Reshaping an antibody interface against a Rhynchospora SCP domain

The surface this antibody Fv covers on its target, an SCP domain-containing protein from Rhynchospora, is largely helical. It mixes charged and hydrophobic side chains, with strands and loops alongside.

Target sequence: MARSKSSLTFLLFLSSLLAITIAQNSVQDIIKAHNEVRAEVDLPPLRWSKKLARYARAYAKQRVNDCRTVHSGGVFGENLFWGNPGGLFLIDAIYRWAEEKQFYDYNTNKCVAGEKCGHYTQLVWARTQRVGCAKETCHNGDDFMICNYSPAGNIKGQKPY

Starting antibody: VH: QVQLKESGPDLVQPSQTLSLTCTVSGFSLITYVIHWVRQPPGKGLEWVGTLRYMDRTVYNSALKSRLSISRDTSKNQVFLKLSSLETEDTAMYYCTRELYFEDYGYALGYWGQGTSVTVSS VL: DIQMTQTTSSLSASLGDRVTFSCRASQDIRKYLNWYQQKPDGTVKLLIFYASKLESGVPSRFSGSGSGTDYSLTIANLEQEDFATYFCQQSYNLLYTFGSGTKLEIK

A model of the two together, with the target as the first chain:
């Protein structure tokens, strides 16, 4: 039936558009969020790495039972986020990491006492070139989110930029 | 210091579109989440909607079809547009900035003083 | 949508008293429950987040408790400045909802 073929073609087109939009939102938005933060300190943009994303996803799957932000211990730079309750996007984690800028003192290369700033310094690590991220929903409904970076940032004694 | 200030018309007519502005200072709109909350006279607080990162929006289900929240980060402004106004849209309108507490979730930590809007023929 | 119920619309109490406000959620909200104070001039302030955590600058006479669906706010040693309306609000999901509020009247 001509109407059925047109409807199937339309449904397949809509399905493809949705898939492309979802993929663009996850990867393009992750890159845009990082590069907005990096542009504030005049750094070049990061590029997406499928290798880092596969690493991030594999580790996130290991954490779904406890959802704890324990570092993987690998060779890549790494930012972790626990989103509770769930339903957040990876860009929510990235912008929360960026808020740590308020606790970073560039002149001393230290965090404000009692505060964290290492997620921010990884975001603005000048020599880092690539990023890959993943999100998994934990069994309790919270989100575990991870981004890995190469070359790794946050080298002791070095400023990010 | 974090500040939010609402502005807009104090009197509008039914069927028109309400346009409110929240002007912020002391923080970047790029990295923070803004909400609109309203309070009809003699009633409680009602969450209207959220402008999240990268212009993602979440709207109150009852208002969603008439509501648009947007921003201009270069002017430090967040906008509320509510179309097809009804008298029940008469309220004090607040903008507020979300706080995130690691492990403890979200709350509305910084509030504007509010702006009064009357919808009346 | 998650409904937040504050069945008491107003309370009356004397200075120095202990008062408790109740709030119930239509489902388990896992302690993602906040309390706000609205002064008569319309000023709104966060008091409590995550059911029991005090926001910075909030006097220690304020406390919160609860879990699951049932939550409460307590003011010990009531002071004149505590004359206000108190709202609970869930942040369990991104579709925030408030209770209807309980007005505290000081005699």
């Amino acid at each position: 039936m001509a109407r059925s073929k047109s409807s199937l073609t339309f449904l397949l087109f809509l399905s493809s558009l949705l898939a492309i939009t979802i993929a663009q939102n996850s990867v393009q938005d992750i890159i845009k969020a990082h590069n907005e933060v990096r542009a504030e300190v005049d750094l070049p943009p990061l590029r997406w790495s499928k290798k880092l994303a596969r690493y991030a996803r594999a580790y996130a799957k290991q954490r779904v039972n406890d959802c704890r932000t324990v570092h993987s211990g690998g060779v890549f730079g790494e930012n972790l986020f626990w989103g509770n309750p769930g339903g957040l996007f990876l860009i929510d984690a990235i912008y929360r990491w960026a808020e740590e800028k308020q606790f970073y003192d560039y002149n001393t290369n230290k965090c404000v006492a009692g505060e964290k700033c290492g997620h921010y310094t990884q975001l603005v690590w000048a020599r880092t070139q690539r990023v890959g991220c993943a999100k998994e929903t934990c069994h309790n409904g919270d989100d575990f989110m991870i981004c890995n970076y190469s070359p790794a940032g946050n080298i002791k004694g070095q400023k990010p930029y | 210091q974090v500040q939010l200030k609402e502005s807009g018309p104090d009197l509008v007519q039914p069927s028109q579109t309400l346009s409110l502005t929240c002007t912020v200072s002391g923080f970047s709109l790029i990295t923070y989440v803004i909400h609109w909350v309203r309070q009809p006279p003699g009633k409680g607080l009602e969450w209207v909607g959220t402008l999240r990162y990268m212009d993602r929006t979440v709207y109150n289900s009852a208002l969603k079809s008439r509501l648009s929240i947007s921003r201009d980060t270069s002017k430090n402004q967040v906008f509320l547009k509510l179309s097809s106004l009804e008298t029940e849209d008469t309220a004090m309108y607040y903008c507020t900035r979300e706080l995130y507490f690691e492990d403890y979730g979200y709350a509305l930590g910084y509030w504007g003083q509010g702006t009064s809007v009357t919808v009346s023929s | 949508d998650i409904q937040m119920t504050q069945t008491t619309s107003s309370l009356s109490a004397s200075l120095g008293d202990r008062v408790t406000f109740s709030c119930r959620a239509s489902q388990d909200i896992r302690k993602y429950l906040n309390w706000y104070q609205q002064k008569p001039d319309g000023t709104v302030k966060l008091l409590i987040f995550y059911a029991s955590k005090l926001e910075s600058g909030v006097p220690s006479r304020f406390s919160g408790s609860g879990s699951g669906t049932d939550y409460s706010l307590t003011i010990a040693n009531l002071e004149q400045e505590d004359f206000a309306t108190y709202f609970c609000q869930q942040s369990y999901n991104l579709l925030y909802t408030f209770g209807s509020g309980t007005k505290l009247e000081i005699k």

All structures and binding effects described here are predicted by computation, and none has been measured. Numbering runs sequentially along each chain, and antibody residues are marked heavy or light. Each candidate is built on the incumbent, the best design so far, and compared with it.

The first candidate changes Y to L at heavy position 53 and Y to N at light position 32. Predicted affinity falls sharply. In CDR-H2, heavy Y53 lies against target D92, Y95 and R96 and hydrogen-bonds to that arginine, while light Y32 only grazes the target. The altered antibody cannot be placed reliably, so contacts cannot explain the loss.

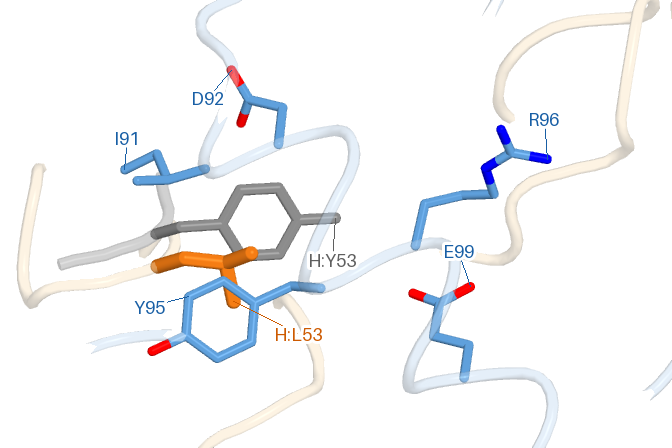
Heavy Y to L at position 53 near target D92, Y95 and R96, with the old side chain gray, the new one orange and target residues blue. In every panel, a dashed line is a polar contact in that particular model; the description keeps to bonds found in a majority of the models.

The next candidate pairs I to H at heavy position 30 with Y to S at heavy position 53. It is far less likely to bind, by the model. Heavy I30, in CDR-H1, originally rests on target E36, and serine lacks the broad ring of heavy Y53. Lost packing is plausible, but again no dependable complex emerges.

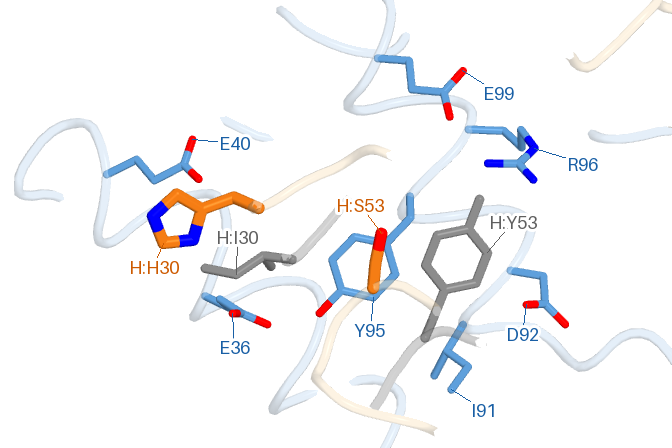
Heavy I to H at position 30 and Y to S at position 53, with target E36, Y95 and R96.

Changing Y to P at heavy position 53 and D to R at heavy position 103 is computed to be strongly favorable. Proline gives up tyrosine's contacts with target D92 and R96 but stays against Y95. In CDR-H3, heavy R103 settles on target W82, which aspartate hardly reached, and hydrogen bonds appear from heavy Y32 to target Q102 and from the light Y92 backbone to target N84. Proline may stiffen its loop while arginine adds reach, though their effects cannot be separated. Both enter the incumbent.

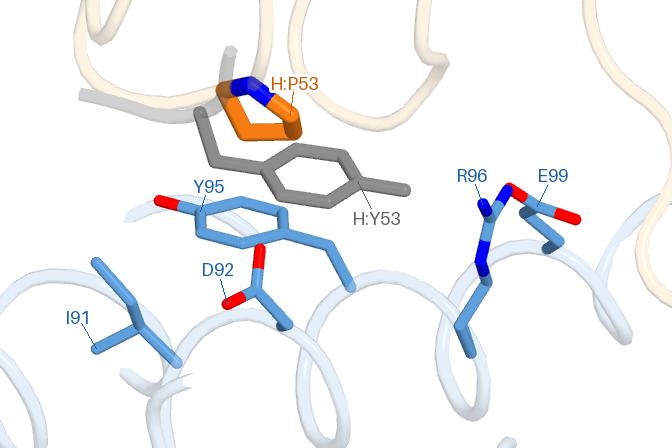
Heavy Y to P at position 53, with target D92, Y95 and R96.

With R to P at heavy position 56 and R to K at heavy position 103, the antibody is predicted to bind much more weakly. Heavy R56 contacts target I91 and forms a salt bridge with D92, whereas proline rests on target F89. Heavy K103 merely brushes target T69 and W82. Losing either the charge pair or the packing could matter.

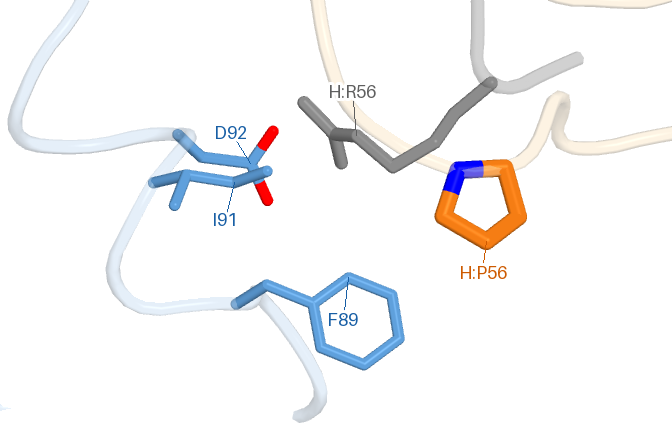
Heavy R to P at position 56, with target F89, I91 and D92.

Substituting V to A at heavy position 33 and R to F at heavy position 52 is computed to be unfavorable. Alanine loses valine's faint contact with target R96. Phenylalanine removes a positive charge near that arginine but also breaks the salt bridge from heavy R52 to target D92, which may be worth more than the repulsion costs.

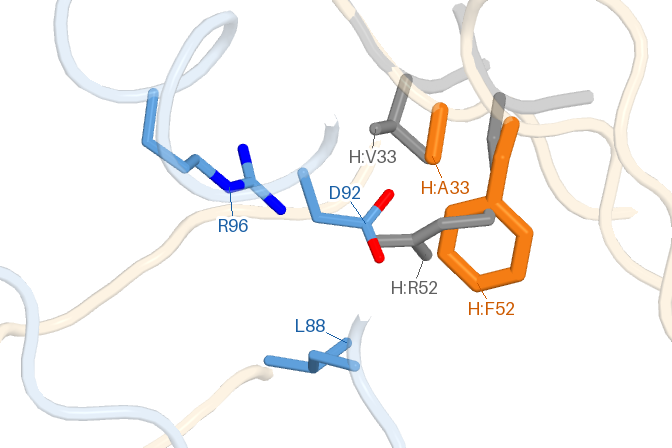
Heavy V to A at position 33 and R to F at position 52, with target D92 and R96.

Another candidate combines P to Y at heavy position 53 with R to N at heavy position 56, and predicted affinity falls. Tyrosine regains its old contacts and adds a hydrogen bond to target E99, but asparagine loses the bridge to target D92 and only skims F89 and I91. The extra tyrosine contacts do not rescue the pair.

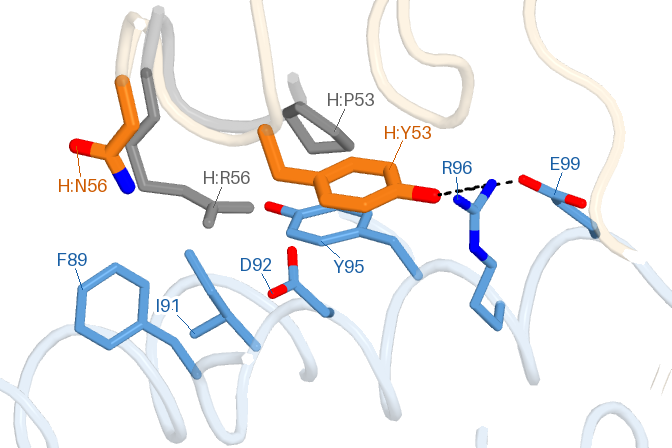
Heavy P to Y at position 53 and R to N at position 56, with target D92, Y95 and E99.

Making R to N at heavy position 52 and L to R at light position 94 leaves the antibody much less likely to bind, by the model. Asparagine cannot form the salt bridge to target D92, and light R94 brings charge where leucine lightly met hydrophobic target L88. Without a trustworthy placement, both explanations remain guesses.

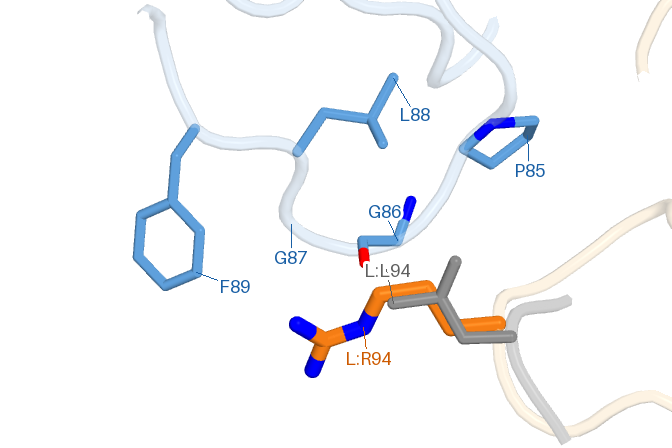
Light L to R at position 94, with target P85, L88 and F89.

Next come L to R at heavy position 99 and Y to F at light position 92. Predicted affinity rises, and both are carried forward. Neither residue at heavy position 99 holds a steady target contact. In CDR-L3, light F92 loses the backbone hydrogen bond to target N84 and just grazes N84 and P85. These contacts do not explain the gain.

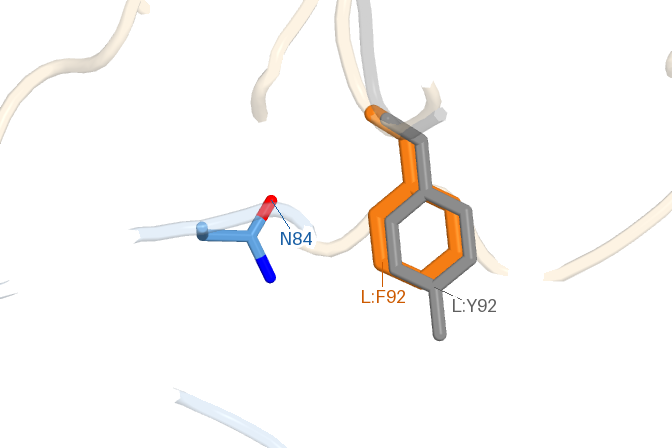
Light Y to F at position 92, with target N84.

A candidate with R to K at heavy position 52 and M to D at heavy position 54 is predicted to bind more weakly. Lysine preserves the bridge to target D92. Heavy M54 spans target D29, K32, A33, I91 and Y95, but aspartate reaches only I91 and Y95. A short, charged side chain probably suits this partly hydrophobic patch poorly, and a new bridge from heavy R99 to target E115 does not make up the difference.

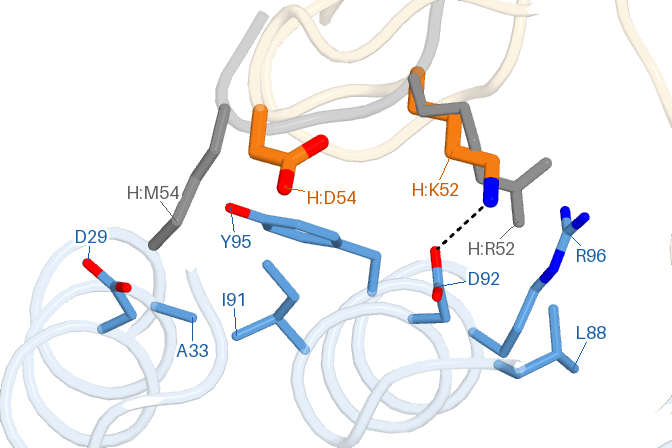
Heavy R to K at position 52 and M to D at position 54, with target I91, D92 and Y95.

Changing T to I at heavy position 31 and R to E at heavy position 103 leaves predicted affinity about level, so the incumbent stays. Isoleucine keeps threonine's contact with target A98 and trades Y95 for E99. Glutamate lies against target W82, replacing the hydrogen bond that heavy R103 makes to target T69 in this incumbent. Both substitutions may be tolerated, or their effects may cancel.

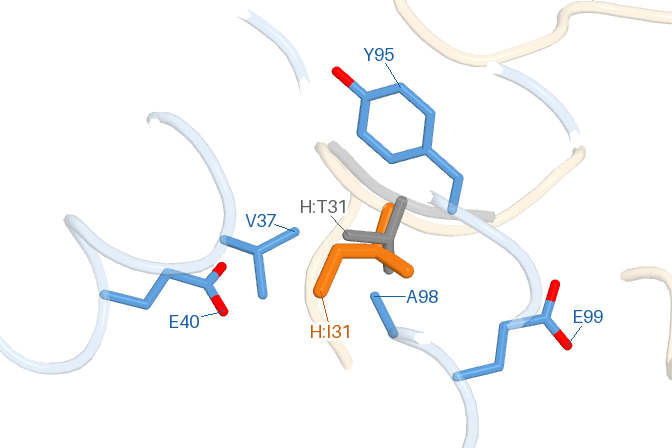
Heavy T to I at position 31, with target Y95, A98 and E99.

Together, E to L at heavy position 102 and F to L at light position 92 are computed to be highly unfavorable. Heavy E102 forms a salt bridge with target K116, while leucine only brushes K116 and W82. Light L92 recovers the backbone hydrogen bond to target N84. The broken charge pair is a likely cause, though the lost aromatic ring may contribute.

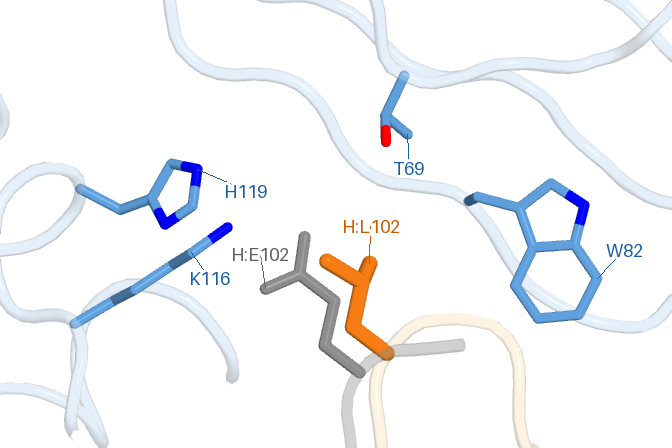
Heavy E to L at position 102, with target W82 and K116.

After R to I at heavy position 103 and G to E at heavy position 105, predicted affinity falls steeply. Isoleucine contacts target W82 but cannot replace the hydrogen bond to T69, and heavy M54 slips off target I91. Heavy position 105 has no stable target contact before or after, so any cost there may come from losing glycine's backbone freedom.

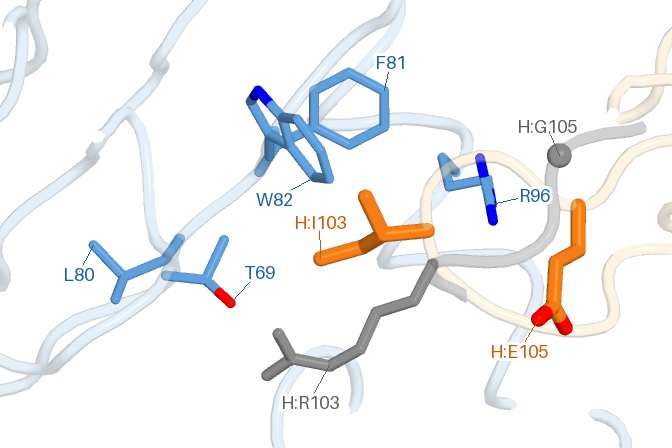
Heavy R to I at position 103 and G to E at position 105, with target T69 and W82 and the old antibody overlaid on the new pose.

The candidate carrying M to S at heavy position 54 and Y to P at heavy position 106 is less likely to bind, by the model. Serine keeps only a faint hold on target I91 and Y95 within methionine's broad patch. Proline meets target P85, whereas heavy Y106 lay against target R96. Both remove bulk that probably helps the fit.

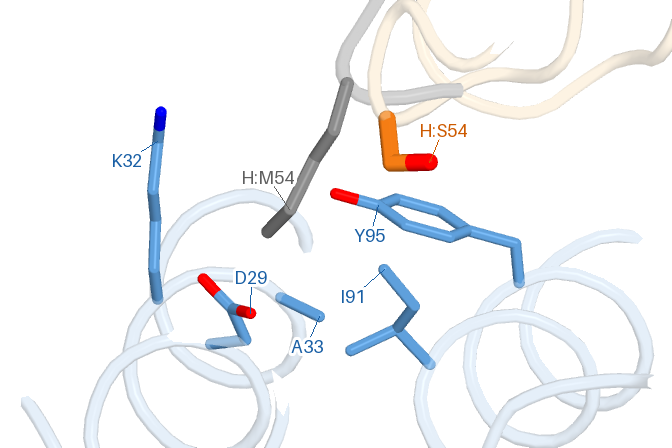
Heavy M to S at position 54, with target K32, I91 and Y95.

Introducing M to H at heavy position 54 and Y to W at heavy position 100 gives an antibody predicted to bind far more weakly. Histidine covers most of methionine's patch and hydrogen-bonds to target Y95. Tryptophan still lies on target F81 and R96 but loses tyrosine's hydrogen bond to the W82 backbone. With so much retained, the contacts hardly account for a loss this large.

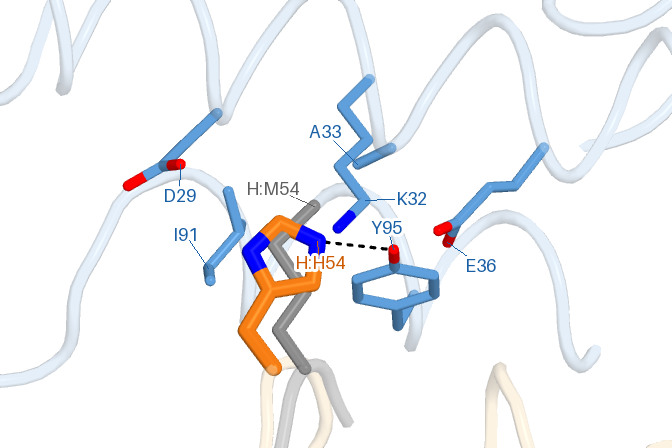
Heavy M to H at position 54, with target D29, K32, I91 and Y95.

In CDR-H1, T to I at heavy position 31 joins Y to F at heavy position 32. This candidate is predicted to bind more tightly and becomes the incumbent. Isoleucine again shifts from target Y95 to E99 while keeping A98. Phenylalanine gives up a hydrogen bond to the target E99 backbone but lies against both E99 and Q102. Hydrogen bonds also form from heavy R97 to target Q102 and from the light F92 backbone to target N84. Nonpolar packing along the helix may help, although neither substitution is tested alone.

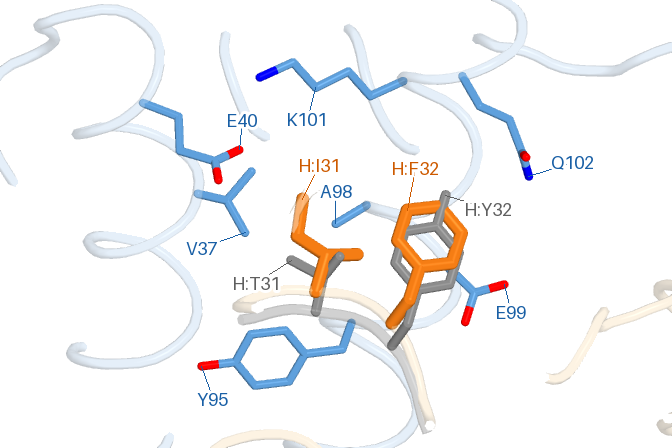
Heavy T to I at position 31 and Y to F at position 32, with target A98, E99 and Q102.

Pairing R to K at heavy position 52 with Y to W at light position 96 is computed to be roughly neutral, and neither is kept. Lysine maintains the bridge to target D92, and neither light-chain ring steadily touches the target. This suggests that charge is what matters at heavy position 52, and that heavy D54 caused the loss when it accompanied this lysine earlier.

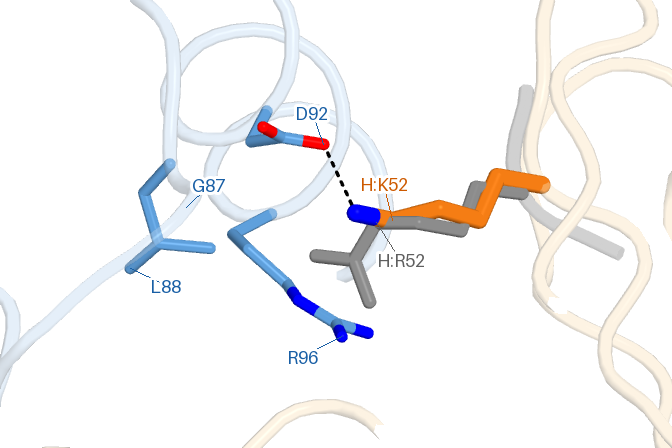
Heavy R to K at position 52, with target D92 and R96.

With Y to D at heavy position 100 and E to D at heavy position 102, predicted affinity falls markedly. Heavy D100 leaves target F81 and R96 for Q102 and F103, coming close to the like charge of E99. The shorter heavy D102 loses the bridge to target K116. Heavy F101 moves onto target F81 and R96, apparently without compensating.

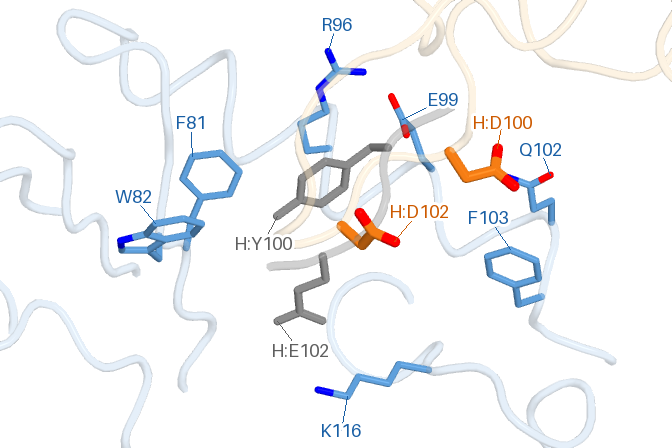
Heavy Y to D at position 100 and E to D at position 102, with target F81, R96, E99 and K116.

The best design carries heavy I31, F32, P53, R99 and R103 with light F92. It is predicted to bind much more tightly than the starting antibody, through a confidently modelled interface.

Final antibody: VH: QVQLKESGPDLVQPSQTLSLTCTVSGFSLIIFVIHWVRQPPGKGLEWVGTLRPMDRTVYNSALKSRLSISRDTSKNQVFLKLSSLETEDTAMYYCTRERYFERYGYALGYWGQGTSVTVSS VL: DIQMTQTTSSLSASLGDRVTFSCRASQDIRKYLNWYQQKPDGTVKLLIFYASKLESGVPSRFSGSGSGTDYSLTIANLEQEDFATYFCQQSFNLLYTFGSGTKLEIK

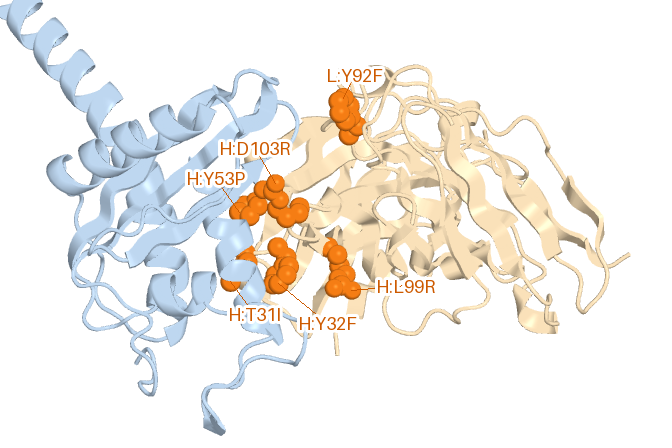
The final complex, with the target pale blue, the antibody pale orange and side chains that differ from the start as orange spheres.

The predictions favor complementary charges: positive side chains at heavy positions 52 and 56 for target D92, and glutamate at heavy position 102 for target K116. Bridges from heavy E98 to target R96 and light R30 to target D142 persist, though neither position is varied. They also favor nonpolar packing on the helices, with heavy I31 and F32 around target E99, heavy P53 on target Y95, and a long, flexible heavy M54 reaching target K32 and I91. The tyrosines at heavy positions 100 and 106 appear worth keeping against target R96.

Candidates fare worse in the model when they remove a charged partner of target D92 or K116, put a polar residue at heavy position 54, or replace heavy Y100, G105 or Y106. Because the substitutions come in pairs, each preference remains an inference.